# Minibinder variants against a PemK/MazF family toxin

The starting design was a 79-residue, three-helix minibinder that could not be placed reliably on its target, a type II toxin-antitoxin system PemK/MazF family toxin from Lactobacillales. All structures were computed, and each effect came from comparing predicted interfaces rather than from measurement.

Target sequence: MVAIGEAYLGKVSFVDGFKPLYSRPYLVIEMLPSGVCILNVSSSKGKESKLLLATNYELKQYNPPFVKPSFVKLDSKKFISFEELQTLKLLSNGKKLNSSDLNNILRKTKSFSF

Starting design: MSAEEETELEKRLLAELQSLDNKALAVGYDEEKNAKLEKEYLPVLEELLEFYKKNGMVEQAKHAEILVEFYKQDIKDNE

Computed backbone of the complex, before any changes:
Amino acid sequence: MVAIGEAYLGKVSFVDGFKPLYSRPYLVIEMLPSGVCILNVSSSKGKESKLLLATNYELKQYNPPFVKPSFVKLDSKKFISFEELQTLKLLSNGKKLNSSDLNNILRKTKSFSF
Amino acid sequence: MSAEEETELEKRLLAELQSLDNKALAVGYDEEKNAKLEKEYLPVLEELLEFYKKNGMVEQAKHAEILVEFYKQDIKDNE
Repeated sequence: MVAIGEAYLGKVSFVDGFKPLYSRPYLVIEMLPSGVCILNVSSSKGKESKLLLATNYELKQYNPPFVKPSFVKLDSKKFISFEELQTLKLLSNGKKLNSSDLNNILRKTKSFSF
Repeated sequence: MSAEEETELEKRLLAELQSLDNKALAVGYDEEKNAKLEKEYLPVLEELLEFYKKNGMVEQAKHAEILVEFYKQDIKDNE
């Protein structure tokens, strides 16, 4: 079973099934009966000015599950089915983001979920 | 533009997309290299979108527009 705080790498499909050009990391933040909600994750290197935005949350302890200093885009919430999630690669053998960062993300994400 | 020039335009744009897809596969997950590829990919998609709109190719235009909007937003998010 998928767990909140797990991370995945892959290409989340568009509405009509086409995929993005390249793979990217995602963080699972919500479990639903038919799938999960995810947030986009980006490396912080070269994007330090982006960390000033309230919509971006810099991970205090990114590893596990990410391998580089990273931030989460709090306004990128998207639902994907369990079928689509199975096409993505689970990162770090399913090790979860630390609870402190995860709880902050969950709290702050509710501010952008309208 | 003549019909022959329009047909050749579509062939060139699709070939360029395939070349960029192959480059992305070879790069894998490398944010800096992939960000550069996105900037090359977007103008090709924009030209293709305009081609499909001009020629009444509704489904192809719909698909191209979804990709254009995605990469515009992603490039903006990475700047």

Each variant was made from and compared with the reference, meaning the best design up to that point. All replacements were in the binder.

1. Leu67→Lys changed a helix 3 residue whose contacts were unknown, given the uncertain starting placement. Computed binding went up, and the variant became the reference. The binder now settled into a defined position, with Lys67 lying against target Phe14 and forming a salt bridge with target Asp16. Lysine's hydrocarbon stem and charged tip probably suited these aromatic and acidic neighbours.

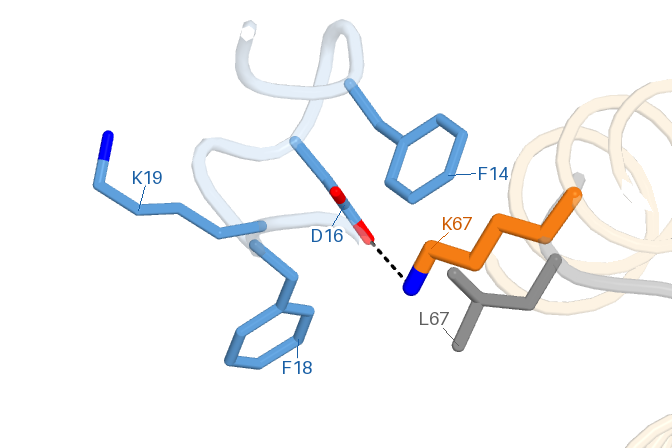
Leu67→Lys near target Phe14, Asp16, Phe18 and Lys19, with the old side chain gray, the new one orange and target residues blue. In every panel, a dashed line is a polar contact in that particular model; the text goes by what most predictions agree on, which may be fewer bonds.

2. Asn34→Gly removed a helix 2 side chain that rested on target Tyr22. The calculation favored it, and it was carried forward. Gly34 only grazed Tyr22, while binder His63 met target Phe18 and binder Ile66 reached target Phe14 and Val15. The binder may have seated itself better, even though Lys67 lost its salt bridge.

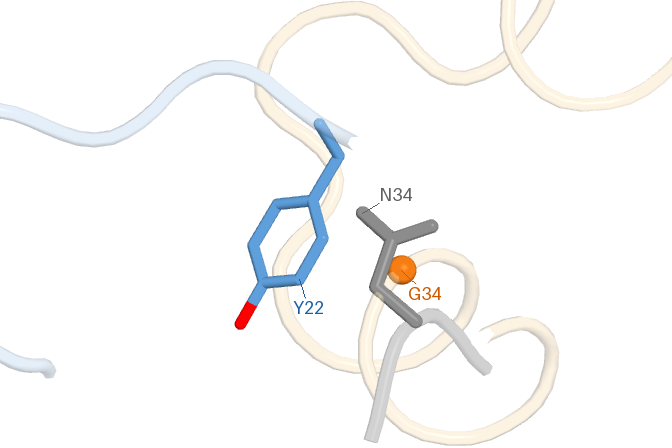
Asn34→Gly beside target Tyr22.

3. Tyr29→Gln + Asn78→Tyr altered a loop residue lying on target Leu9 and Pro25, and a helix 3 residue hydrogen-bonded to target Tyr22 and Lys47. The result was a predicted loss. Gln29 touched target Leu9 and Ser23 but not Pro25, and Tyr78 stayed against Lys47 without either hydrogen bond. Either replacement could have been responsible.

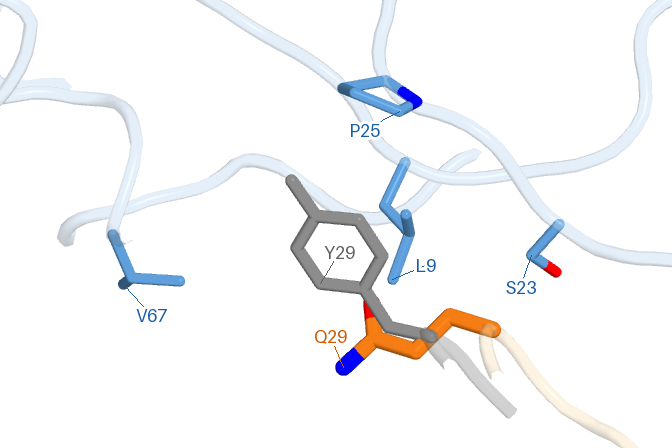
Tyr29→Gln with target Leu9, Ser23, Pro25 and Val67.

4. Gly34→Ser + Lys76→Asp replaced the glycine skimming target Tyr22 and a helix 3 lysine whose backbone hydrogen-bonded to target Lys50. Computed binding fell sharply. The binder no longer had a dependable placement, so contacts could not explain the loss or assign it to one replacement.

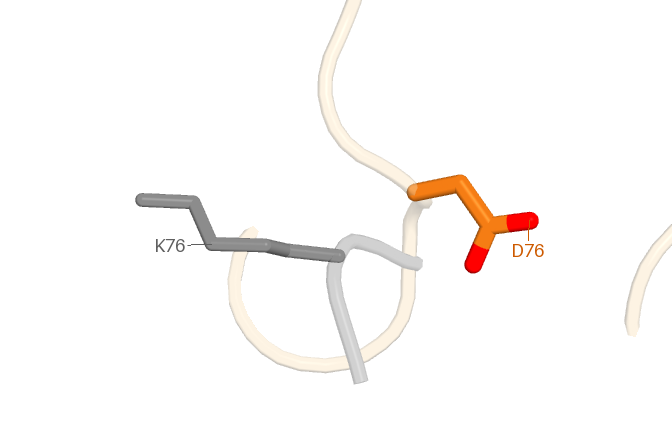
Lys76→Asp, with the variant laid onto the reference's pose and no target residue near enough to draw.

5. Glu38→Asp shortened a helix 2 side chain that lay along target Leu21 and Tyr22 and paired with target Arg24. This was predicted to destabilize the complex. Asp38 kept the salt bridge but lost both other contacts, suggesting that glutamate's length mattered beyond its charge.

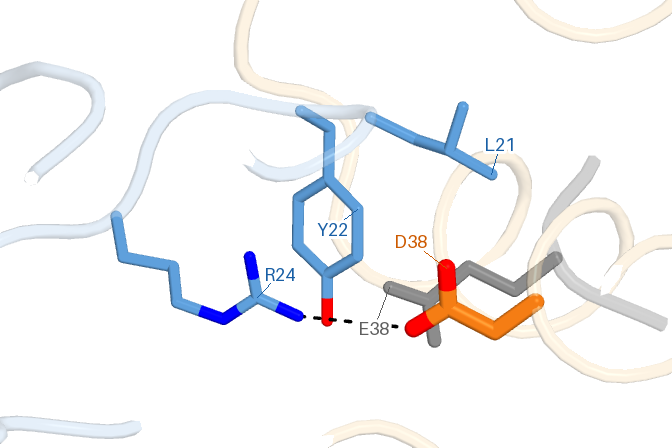
Glu38→Asp with target Leu21, Tyr22 and Arg24.

6. Tyr41→Phe took the hydroxyl off a helix 2 ring touching target Leu21. Computed binding was essentially unchanged, and the reference kept tyrosine. Phe41 made the same contact, so the hydroxyl appeared dispensable.

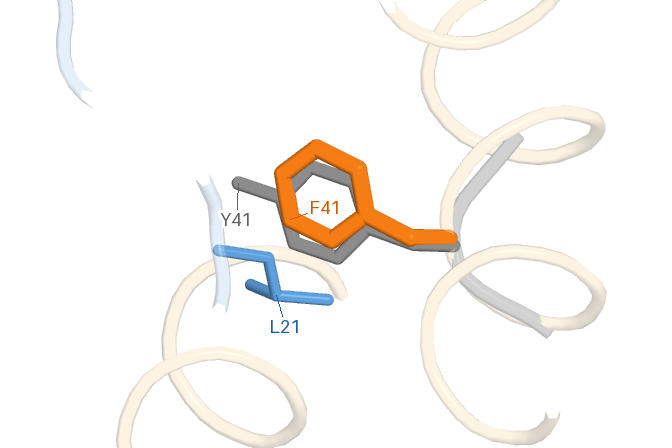
Tyr41→Phe beside target Leu21.

7. Ala24→Tyr enlarged a small helix 1 residue that also sat against target Leu21. The calculation strongly disfavored it. Tyr24 still touched Leu21, but binder Tyr71 lost its hydrogen bond to that residue's backbone, while binder Asp74 gained one to target Tyr22. The bulky ring may have disturbed the fit around this target loop.

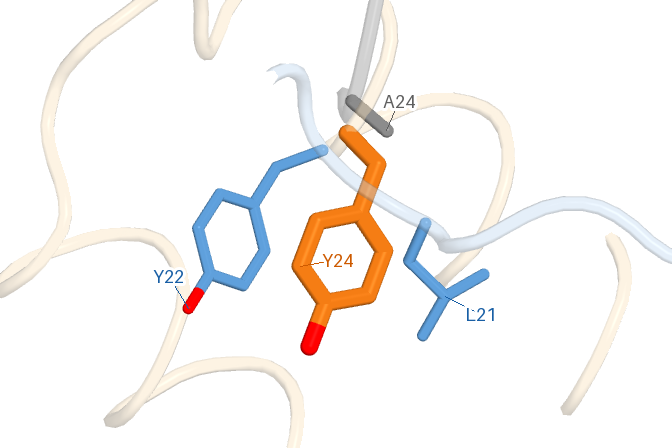
Ala24→Tyr with target Leu21 and Tyr22.

8. Tyr41→Leu exchanged the ring on target Leu21 for a branched aliphatic side chain. The variant was a poorer predicted binder. Leu41 still reached Leu21, while binder Phe70 and Tyr71 took over from His63 at target Phe18. Since phenylalanine had been tolerated, ring shape or size probably counted for more than hydrophobicity alone.

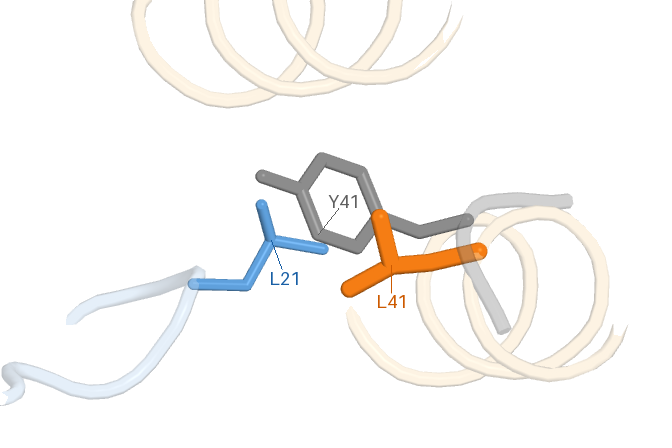
Tyr41→Leu beside target Leu21.

9. Asp21→Lys reversed the charge of a helix 1 residue that only brushed the target's Leu21. It brought a predicted gain and entered the reference. Binder Lys21 now lay against that leucine, plausibly because its longer hydrocarbon stem offered a nonpolar surface that aspartate lacked.

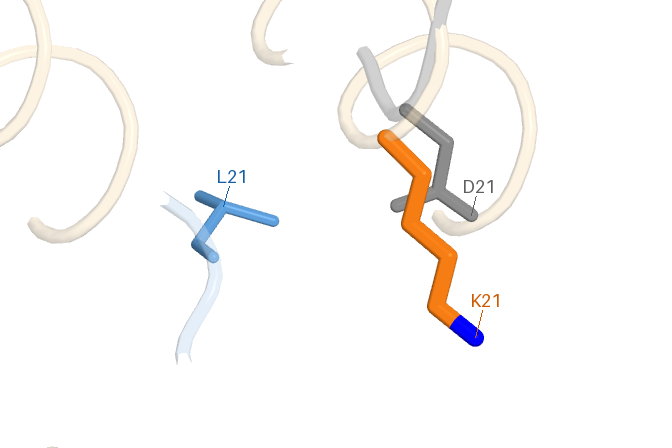
Binder Asp21→Lys beside target Leu21.

10. Lys67→Arg kept the positive charge at a position that by then rested on target Phe18. Computed binding went down. Arg67 also touched Phe18, and binder Tyr29 added a contact with target Val67, so the contacts left the decline unexplained.

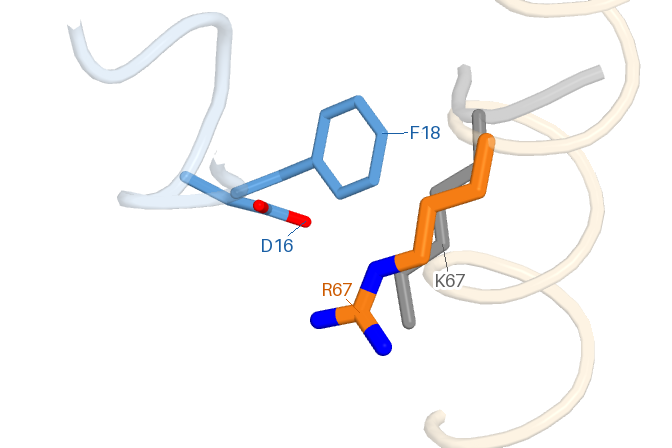
Lys67→Arg with target Asp16 and Phe18.

11. Ile66→Arg put a long, charged side chain where helix 3 met target Val15. The calculation disfavored it. Arg66 lay on target Phe18 instead, and the salt bridges from binder Glu31 and Glu38 disappeared, as did binder Tyr71's hydrogen bond to target Leu21. Losing a compact hydrophobic residue may have shifted the wider interface.

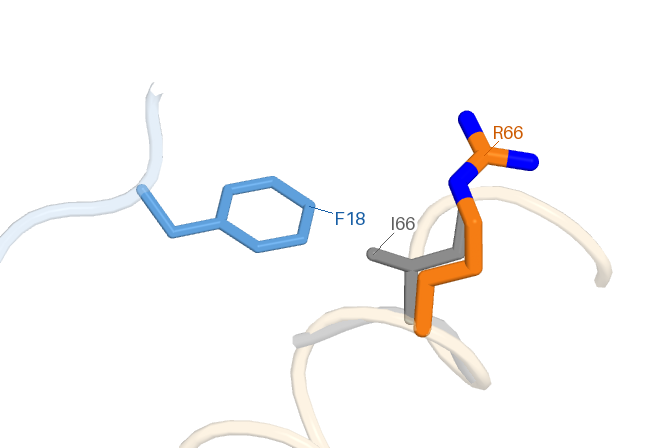
Ile66→Arg near target Phe18, with the old binder laid onto the new pose.

12. Glu31→Ile replaced a helix 2 residue that nestled against target Ser43, hydrogen-bonded to its backbone and formed a salt bridge with target Lys47. A large predicted loss followed. Ile31 touched target Tyr22 instead, and binder Tyr29 came off target Pro25. The likely cause was that a nonpolar side chain could make neither polar interaction.

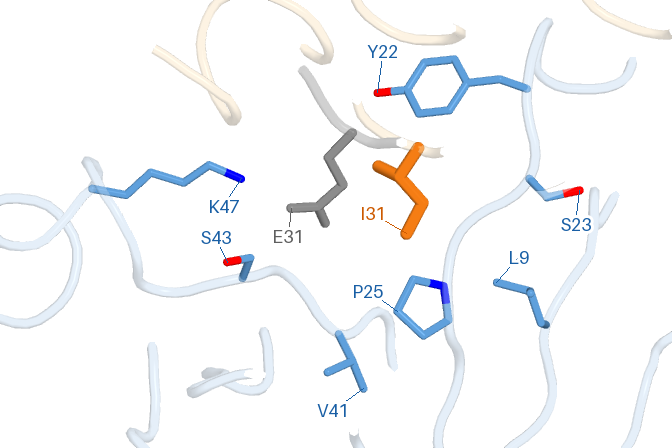
Glu31→Ile among target residues including Tyr22, Pro25, Ser43 and Lys47.

13. Gly34→Ala + Phe70→Tyr added a methyl group near target Tyr22 and a hydroxyl to a helix 3 ring lying on target Phe14 and Pro20. The pair was predicted to destabilize the complex severely, and no reliable placement emerged. Neither replacement was tested alone. Both variants that gave up Gly34 lost their placement, but the larger asparagine had allowed one, so simple crowding was not a sufficient explanation.

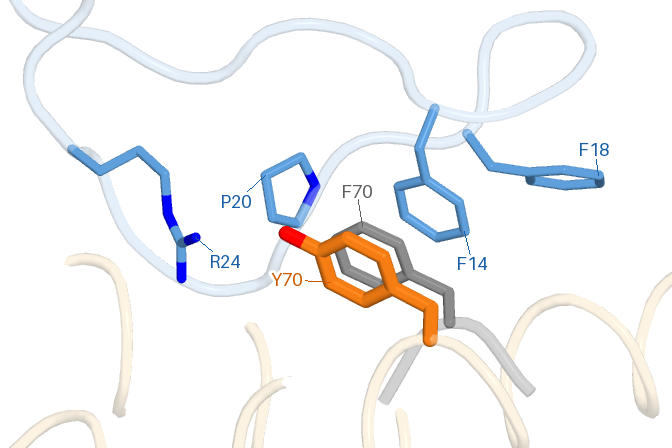
Phe70→Tyr with target Phe14, Phe18, Pro20 and Arg24.

14. Glu31→Asn substituted a shorter, neutral amide for the carboxylate engaging target Ser43 and Lys47. This variant was a far poorer predicted binder. Asn31 made only glancing contacts, including with target Tyr22 through Pro25. Polarity alone was apparently insufficient, and the site seemed to need glutamate's reach, its charge or both.

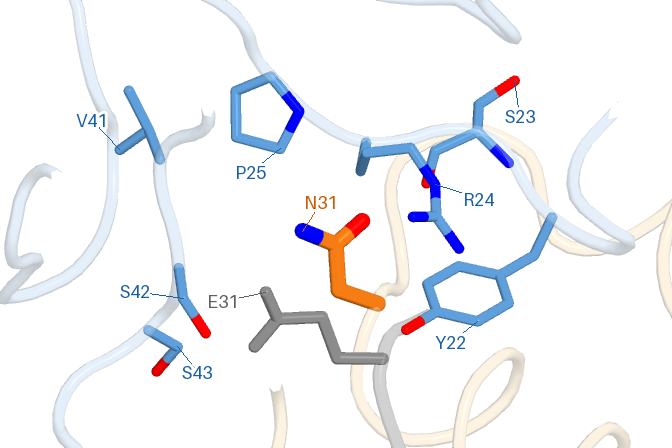
Glu31→Asn among target residues including Tyr22, Pro25, Ser42 and Ser43.

15. Tyr71→Ile removed a helix 3 ring that touched target Leu21 and hydrogen-bonded to its backbone. Computed binding held roughly level, and the reference stood. Ile71 had no persistent partner, and binder Glu31 and Glu38 lost their salt bridges. New contacts from binder Tyr29 to target Val67, Lys68 and Leu91 may have compensated.

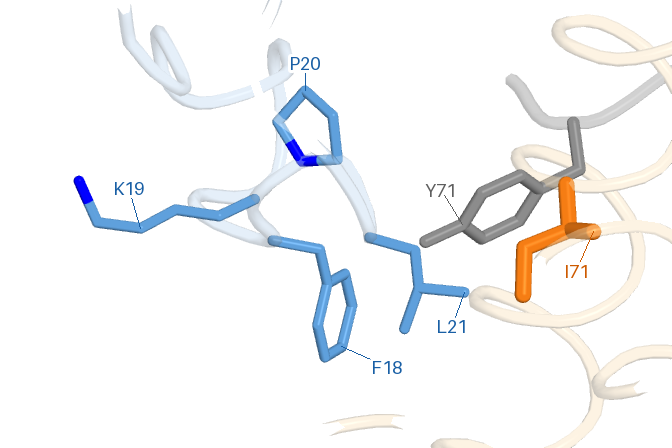
Tyr71→Ile with target Phe18, Lys19, Pro20 and Leu21.

16. Leu25→Asp + Tyr71→Val changed a helix 1 residue that scarcely reached target Lys11, along with the tyrosine on target Leu21. The pair was predicted to stabilize the complex, and both replacements were kept. Asp25 formed a salt bridge with Lys11, which also lay near the like-charged binder Lys21. Val71 made no lasting contact, and binder Tyr29 gained target Val67 and Leu91. The new charge pair was a plausible contributor, although no variant isolated it.

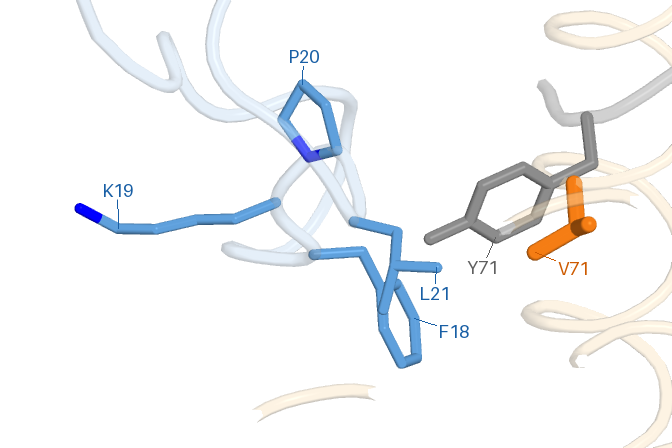
Tyr71→Val with target Phe18, Lys19, Pro20 and Leu21.

17. Glu38→Ala + Glu79→Phe replaced the glutamate lying along target Leu21 and Tyr22, and the terminal residue loosely adjoining target Lys47 and Lys50. Computed binding dropped steeply. Both new residues made only faint contacts, and binder Glu32 lost its salt bridge with target Lys45. A cost from shortening residue 38 would agree with variant 5, but Phe79 may also have contributed.

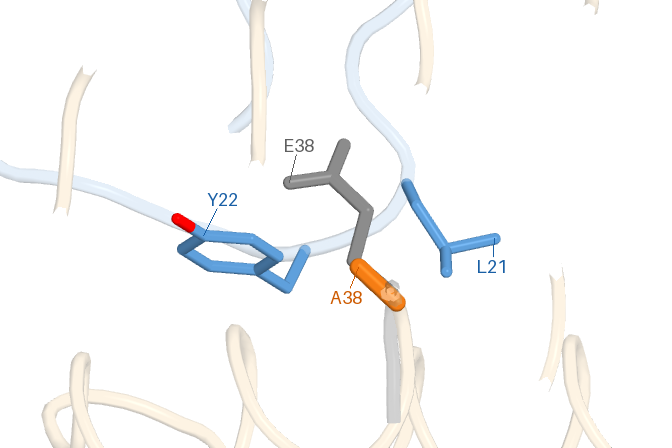
Glu38→Ala with target Leu21 and Tyr22.

The best design overall was variant 16, carrying Asp21→Lys + Leu25→Asp + Asn34→Gly + Leu67→Lys + Tyr71→Val. It was a far better predicted binder than the start, with a confidently modelled interface.

Final design: MSAEEETELEKRLLAELQSLKNKADAVGYDEEKGAKLEKEYLPVLEELLEFYKKNGMVEQAKHAEIKVEFVKQDIKDNE

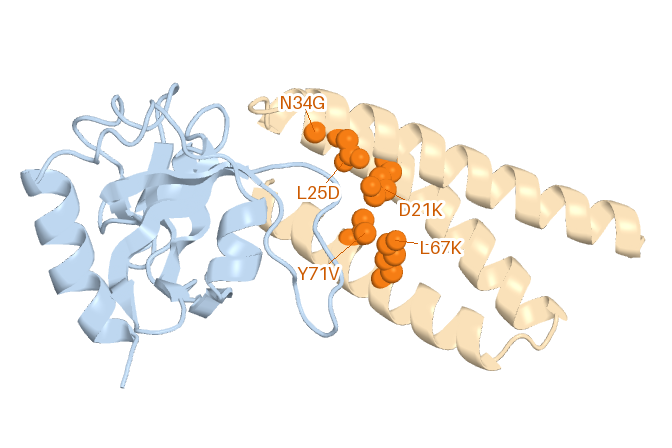
The final complex, with the target pale blue, the binder pale orange and side chains that differ from the start as orange spheres.

The predictions favored a binder that covered the target's hydrophobic loop from Phe14 to Tyr22. Around target Leu21, that meant a long lysine at binder position 21, a small alanine at 24, a full-length glutamate at 38 and an aromatic ring at 41. Glycine was preferred at 34, near target Tyr22. Binder Ile66, Lys67 and Phe70 covered target Phe18, with Phe70 also on Phe14, while binder Tyr29 lay on the target's Leu9, Pro25, Val67 and Leu91.

Among polar positions, the calculations most clearly favored binder Glu31, whose hydrogen bond to the target's Ser43 backbone persisted after its salt bridge was gone. Binder Asp25, Glu32 and Asp74 paired with target Lys11, Lys45 and Arg24, respectively, and binder Asn78 hydrogen-bonded to target Tyr22 and Lys47. Position 71 needed no ring. The predictions argued against bulk at 24, shorter or uncharged residues at 31, shortening at 38, leucine at 41, and arginine at 66 or 67.